User: The target is a spore coat protein from Bacillales.

Target sequence: MNHNKDYDRDHDREDTLHTGGLQDVLKQAYEVEDELMRQYMITAERIHDNPELKDRLLNFAQGNAKRTRQLQDELKQL

Starting antibody Fv: VH: QVQLVQSGAEVKKPGASVKVSCKASGYDIRASTINWVRQAPGQGLEWMGWIIVLDGATNYAQKVQGRVTMTADTSTSTAYMDLRSLRSDDTAVYYCARGDGPNPYNPMDVWGQGTTVTVSS VL: DIVMTQTPLSLSVTPGQPASISCKSSQSLYDIALGTLLYWYLQKPGQPPQLLIYKASNRASGVPDRFSGSGSGTDFTLKISRVEAEDVGIYYCMQNRDTPITFGQGTKVEIK

Predicted structure:
Amino acid sequence: MNHNKDYDRDHDREDTLHTGGLQDVLKQAYEVEDELMRQYMITAERIHDNPELKDRLLNFAQGNAKRTRQLQDELKQL
Amino acid sequence: QVQLVQSGAEVKKPGASVKVSCKASGYDIRASTINWVRQAPGQGLEWMGWIIVLDGATNYAQKVQGRVTMTADTSTSTAYMDLRSLRSDDTAVYYCARGDGPNPYNPMDVWGQGTTVTVSS
Amino acid sequence: DIVMTQTPLSLSVTPGQPASISCKSSQSLYDIALGTLLYWYLQKPGQPPQLLIYKASNRASGVPDRFSGSGSGTDFTLKISRVEAEDVGIYYCMQNRDTPITFGQGTKVEIK
Repeated sequence: MNHNKDYDRDHDREDTLHTGGLQDVLKQAYEVEDELMRQYMITAERIHDNPELKDRLLNFAQGNAKRTRQLQDELKQL
Repeated sequence: QVQLVQSGAEVKKPGASVKVSCKASGYDIRASTINWVRQAPGQGLEWMGWIIVLDGATNYAQKVQGRVTMTADTSTSTAYMDLRSLRSDDTAVYYCARGDGPNPYNPMDVWGQGTTVTVSS
Repeated sequence: DIVMTQTPLSLSVTPGQPASISCKSSQSLYDIALGTLLYWYLQKPGQPPQLLIYKASNRASGVPDRFSGSGSGTDFTLKISRVEAEDVGIYYCMQNRDTPITFGQGTKVEIK
């Protein structure tokens, strides 16, 4: 069971993310994706004798890089 | 040391194509965005586009959209800019320039030496 | 497209004197995730451009502290506190807020 969910908020407008709050959430997501991308790329550069793992980490970084661009696009439109 | 070394000068006739190479050394080319910037004689700098080497995503300036292809070959650590249907106003020095990482917003911190392309009839 | 306008286009400076170059953009260069996406480059005679300042005010590695950048929004300035002979060349501002990436027209700095 997921004990961390909070669904009981009486459906009012204070639970709605307005532009400023939405910008903060998407900016935080961008920062997380960017940091993961950097960590995967740094780690991959230290791998010399396991090309499969190196390629897997670079594939992870590729996904992070695509999502940072998508998040950036959303932030520009807010 | 991080370095970008470009292919040699080219002389072309209008309507031809040119493919300029940009070889990266001192780092993994996948950890970069490669920009292409040109400079016509006596003129300023004009951005042509970039390629994010990690995933192959590209963005081209509208002025050259449809005539340019930017690629990278990670096995040879080389980026390429192919400009087709050349016109006399494509005469310029063409630079490749690295942005650190797959983030196209990072500054162009390392530049190649430039490749002179002359288009004359 | 964001238009970048530099003034002056040419600057003749006595060695040891200060120099100041203005760059104005047609739109704000502020990005909520990345800050101010304004950059300064120097192209010395016969050389490719080299990065001086990133994100309006940060000196690139190896750039002397006589170079400083300032400004925000649409108005930016590059200052050289004491111009030296090695500072001769063409200075460009560049924005990377939106594609296409665009440069100012350049400011030629000479020693008189």

Numbering is sequential along each chain; H: and L: mark the antibody's heavy and light chains, and target residues have no prefix. All structures and outcomes here are computed predictions, untested by experiment.

Is H:L54->Y/H:D55->F predicted to let the binder engage the target more strongly?

Advisor: No, it is predicted to engage far less strongly. In CDR-H2, H:L54 lies against M41, L58, A61 and Q62, while H:D55 forms a salt bridge with R69. The variant has no reliable pose, so crowding and the lost charge are only plausible causes.

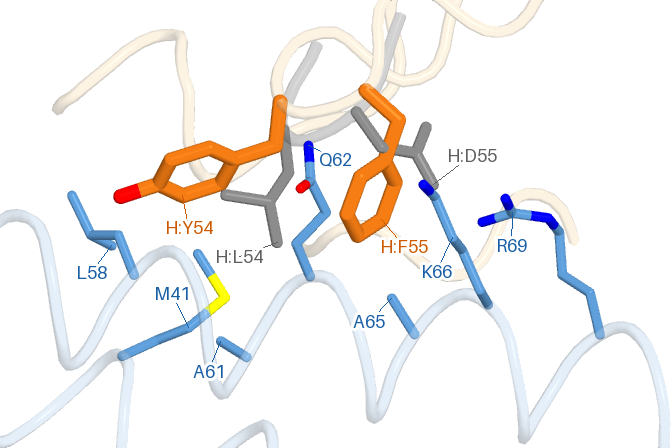
H:L54->Y/H:D55->F laid onto the earlier pose near M41, Q62 and R69, with old side chains gray, new ones orange and target residues blue. In every panel, a dashed line is a polar contact in that particular model; the text counts only contacts that most of the models share.

User: Give me a call on H:D28->N: keep, cut, or indifferent?

Advisor: Indifferent; predicted binding is flat. In CDR-H1, H:D28 sits near the like-charged E45, and the neutral amide hydrogen-bonds to it instead. Losses elsewhere, including the salt bridge from H:R30 to the target's D55, may offset that. The starting design stays.

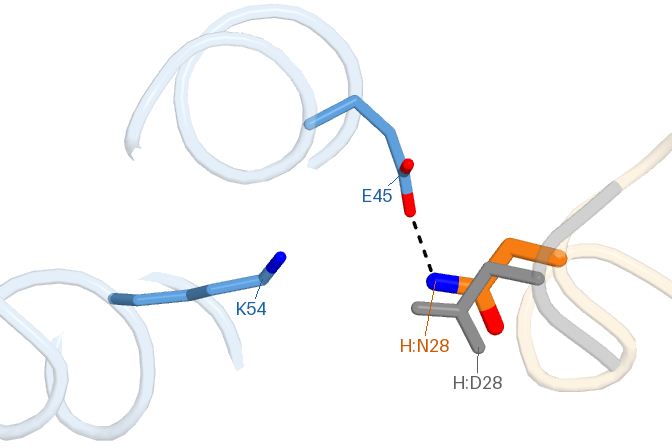
H:D28->N beside E45 and K54.

User: What verdict would you give H:L54->F/H:D55->F?

Advisor: Unfavourable; predicted binding drops sharply. The complex cannot be placed with confidence, so the new contacts are unknown. Phenylalanine cannot replace the charge pairing with R69, and these rings may be too bulky around Q62.

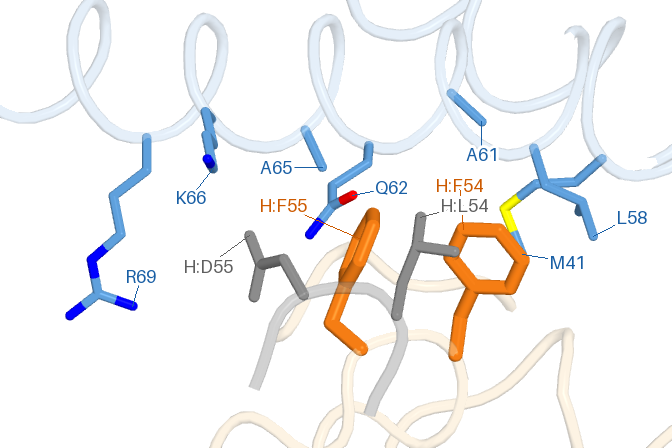
H:L54->F/H:D55->F near M41, L58, Q62 and R69.

User: Predict the outcome of H:A57->S/L:L37->I on complex formation.

Advisor: It is predicted to leave complex formation unaffected. Alanine or serine at this CDR-H2 position only grazes R69, and the CDR-L1 residue makes no lasting target contact in either form. Neither mutation is kept.

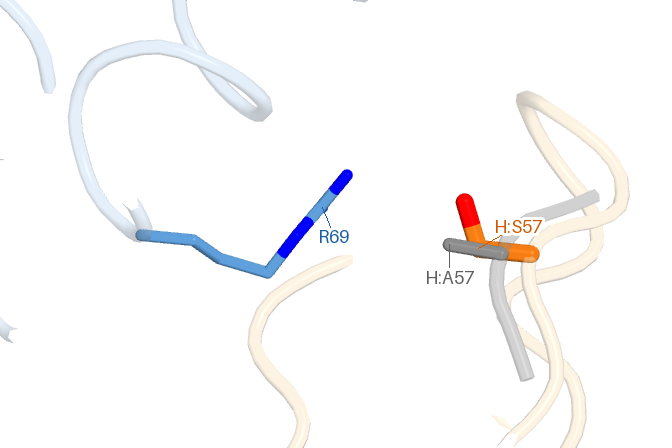
H:A57->S beside R69.

User: After L:D31->Y, is the binder expected to bind more or less avidly?

Advisor: Much less avidly, the prediction suggests. In CDR-L1, L:D31 hydrogen-bonds to Q72 and forms a salt bridge with K76. With tyrosine, no dependable pose emerges. A small acid probably suits this polar spot better than a large neutral ring.

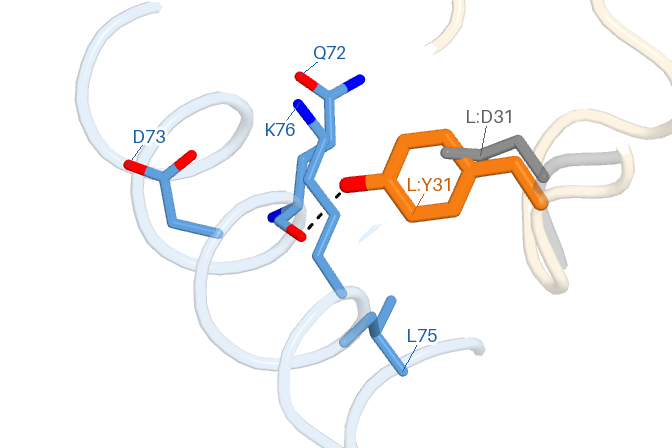
L:D31->Y among Q72, D73, L75 and K76.

User: Would L:R97->Y/L:I101->Y be predicted to bind less well than the best design so far?

Advisor: No, comparable binding is predicted. In CDR-L3, L:Y97 keeps the backbone hydrogen bond to K76 and replaces a like-charge approach with packing, while L:Y101, like the isoleucine, makes no lasting contact with the target. Easing that repulsion brings no evident gain in this pair, and neither mutation is kept.

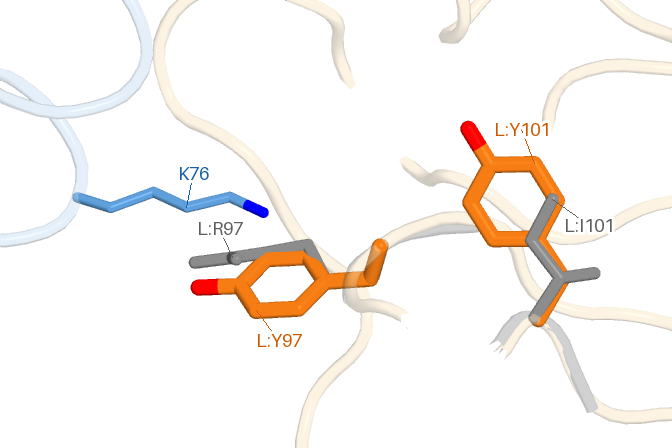
L:R97->Y/L:I101->Y with K76.

User: Is L:L34->H expected to let the binder engage the target more strongly?

Advisor: Yes, it is predicted to engage more strongly. The CDR-L1 leucine simply rests against Y30. Histidine keeps that contact, hydrogen-bonds to Y30 and reaches Q72, while H:N103 also bonds to Y30. A polar ring seems to suit the tyrosine's ring and hydroxyl, despite some lost heavy-chain contacts. This becomes the best design so far.

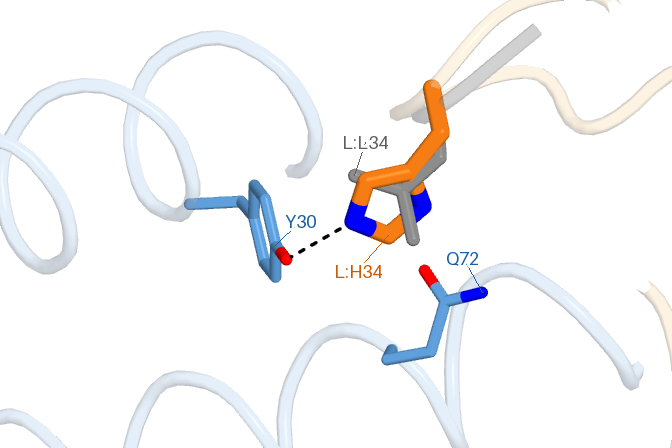
L:L34->H beside Y30 and Q72.

User: Keep, cut, or indifferent on H:D28->N/H:G101->Y?

Advisor: Keep; predicted binding improves. H:N28 hydrogen-bonds to E45, which the aspartate only brushes. In CDR-H3, where glycine has no steady contact, H:Y101 hydrogen-bonds to D34 and lies against D34 and M37. The earlier flat result for H:D28->N points toward the tyrosine, but the background differs, so credit is uncertain. Both carry forward.

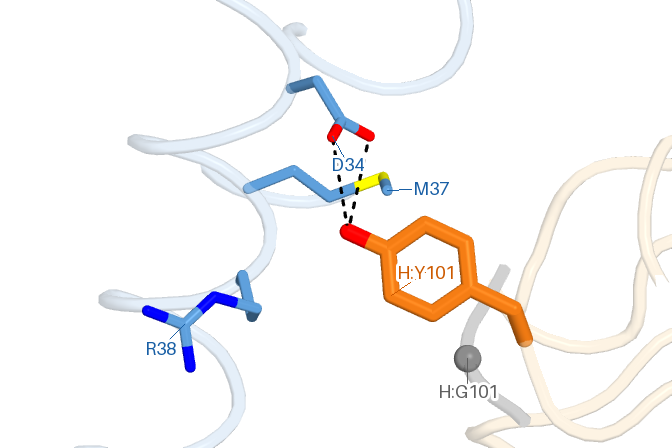
H:G101->Y near D34, M37 and R38.

User: What is your verdict on L:H34->E/L:R97->Y?

Advisor: Unfavourable; predicted binding falls steeply. Glutamate still hydrogen-bonds to Y30 but no longer packs against it. L:Y97 gains contact with K76, yet L:D98 loses its salt bridge there, and L:I32 lets go of K27 and L75. The light chain's modelled grip appears to loosen, and either mutation could contribute.

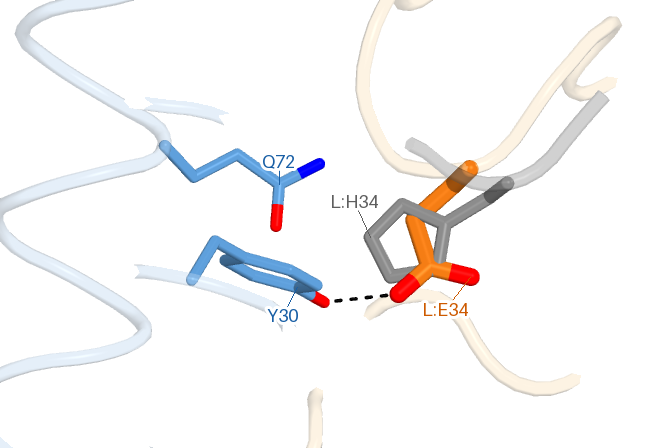
L:H34->E beside Y30 and Q72.

User: How should H:Y101->K/L:A33->V affect complex formation?

Advisor: It is predicted to make little difference. Lysine gives up the tyrosine's contacts with D34 and M37, while valine in CDR-L1 touches Y30 as alanine does. Either the tyrosine is dispensable or valine compensates; the pair cannot distinguish these. The best design so far stands.

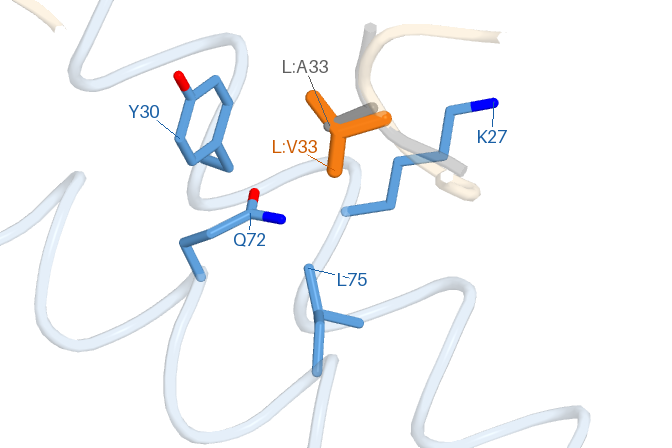
L:A33->V near K27, Y30, Q72 and L75.

User: After H:D55->W/H:Y101->N, is predicted binding more or less avid?

Advisor: Far less avid, by prediction. The mutations remove the acid that pairs with R69 and the ring lying on D34 and M37, and no trustworthy pose results. Since the previous design tolerates losing H:Y101, suspicion falls on H:D55->W, though it is not isolated.

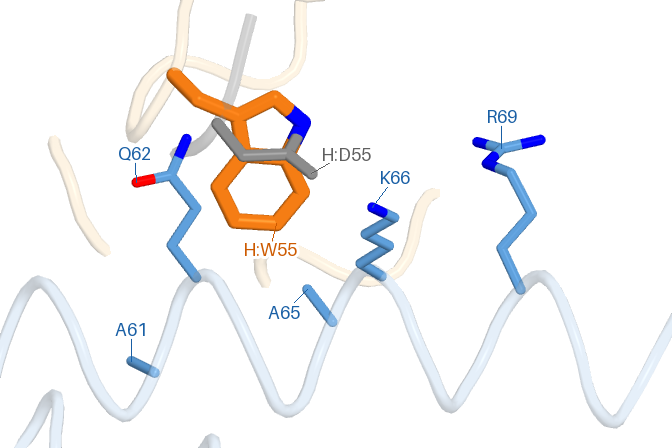
H:D55->W near Q62, K66 and R69.

User: Would H:R30->F be expected to bind less well than the best design so far?

Advisor: No, similar binding is expected. This CDR-H1 position leans on L58 with either residue, suggesting that arginine's hydrocarbon stem serves about as well as a ring. H:L54 also loses contact with M41. Arginine stays.

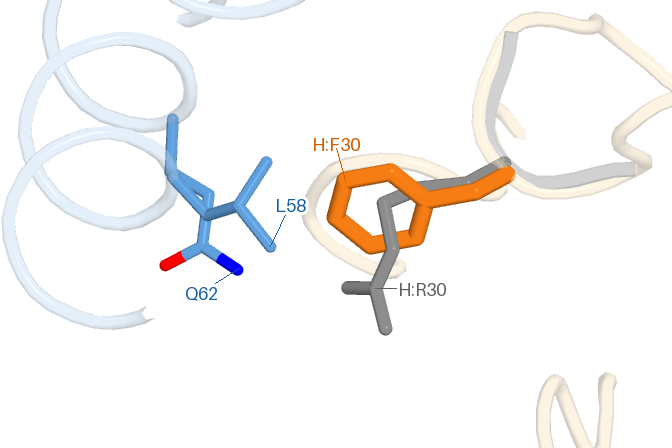
H:R30->F beside L58 and Q62.

User: Is H:A57->Q/L:I32->Y predicted to make the binder engage more strongly?

Advisor: No, less strongly in the prediction. H:Q57 now packs against R69. In CDR-L1, L:Y32 keeps the Q23 contact and the backbone bond to K27, adds packing on K27 and a hydrogen bond to D24, but loses isoleucine's contact with L75. That hydrophobic contact may outweigh the additions, although the glutamine could also be responsible.

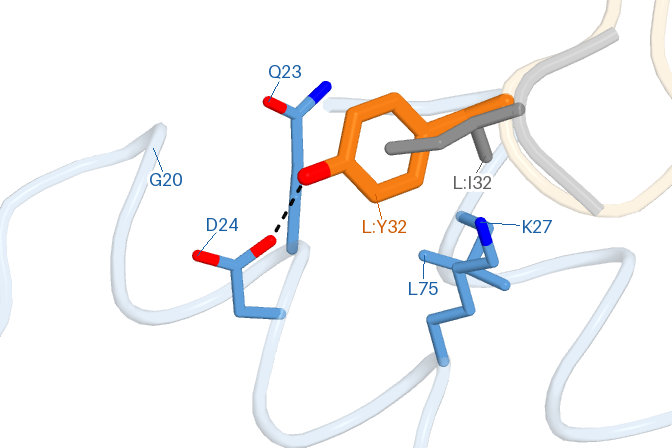
L:I32->Y among Q23, D24, K27 and L75.

User: Your call on L:H34->L/L:T99->D: keep, cut, or indifferent?

Advisor: Cut; predicted binding worsens greatly. Returning to leucine keeps the packing on Y30 but removes the hydrogen bond, and H:Y105 loses its hydrogen bond to K76. This fits histidine's earlier benefit. Neither L:T99 nor L:D99 in CDR-L3 steadily touches the target, but the added charge could act indirectly.

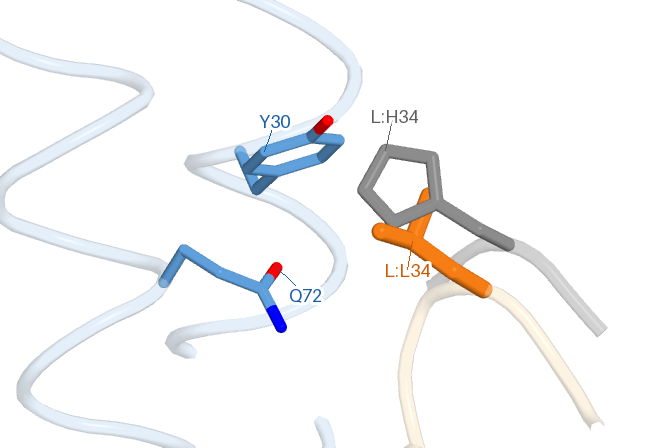
L:H34->L beside Y30 and Q72.

User: What verdict would you give H:A31->R/L:A33->V?

Advisor: Favourable; predicted binding goes up. In CDR-H1, arginine only skims M41, as alanine does, and L:V33 keeps the existing contact with Y30. The contacts do not explain the gain, and neither mutation is tried alone. Both are kept.

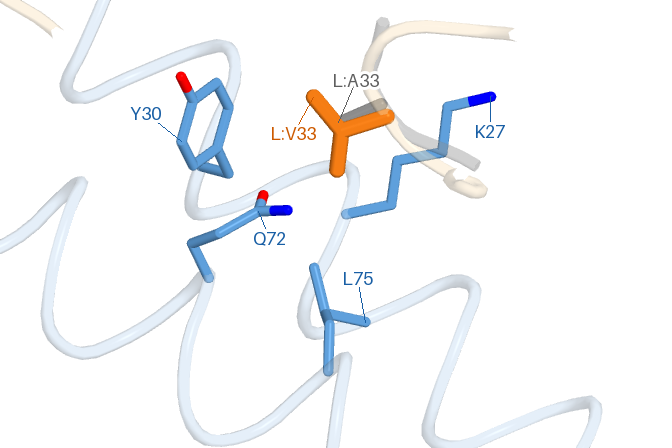
L:A33->V with K27, Y30, Q72 and L75.

User: Which design is best overall?

Advisor: The one carrying H:D28->N/H:A31->R/H:G101->Y/L:A33->V/L:L34->H. It is predicted to bind far better than the start, with a confidently modelled interface.

Its sequence: VH: QVQLVQSGAEVKKPGASVKVSCKASGYNIRRSTINWVRQAPGQGLEWMGWIIVLDGATNYAQKVQGRVTMTADTSTSTAYMDLRSLRSDDTAVYYCARGDYPNPYNPMDVWGQGTTVTVSS VL: DIVMTQTPLSLSVTPGQPASISCKSSQSLYDIVHGTLLYWYLQKPGQPPQLLIYKASNRASGVPDRFSGSGSGTDFTLKISRVEAEDVGIYYCMQNRDTPITFGQGTKVEIK

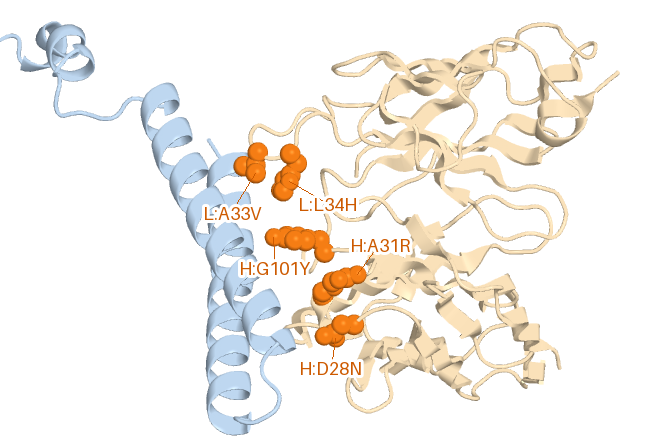
The whole final complex, with the target pale blue, the binder pale orange and side chains that differ from the start as orange spheres.

User: What does this target want from a binder?

Advisor: The predictions favour compact hydrophobic packing on its helices, combined with well-placed polar partners. The clearest gain is L:H34, a ring that both packs against Y30 and hydrogen-bonds to it. They also favour retaining small acids: L:D31 at Q72, H:D55 at R69 and, judging from contacts alone, L:D98 at K76.

H:L54 and H:P102 cover M37 and M41, while L:I32 reaches L75. H:Y101 against D34 and M37, H:N28 at E45, L:V33 on Y30 and H:R31 all belong to the best design, but their benefits appear only in pairs.

The predictions argue against aromatics replacing L:D31 or the H:L54 and H:D55 pair and, less certainly, L:I32. Both designs that give up L:H34 also fare much worse. An added contact or a relieved repulsion is not enough in itself, so judge each mutation by what the whole interface keeps.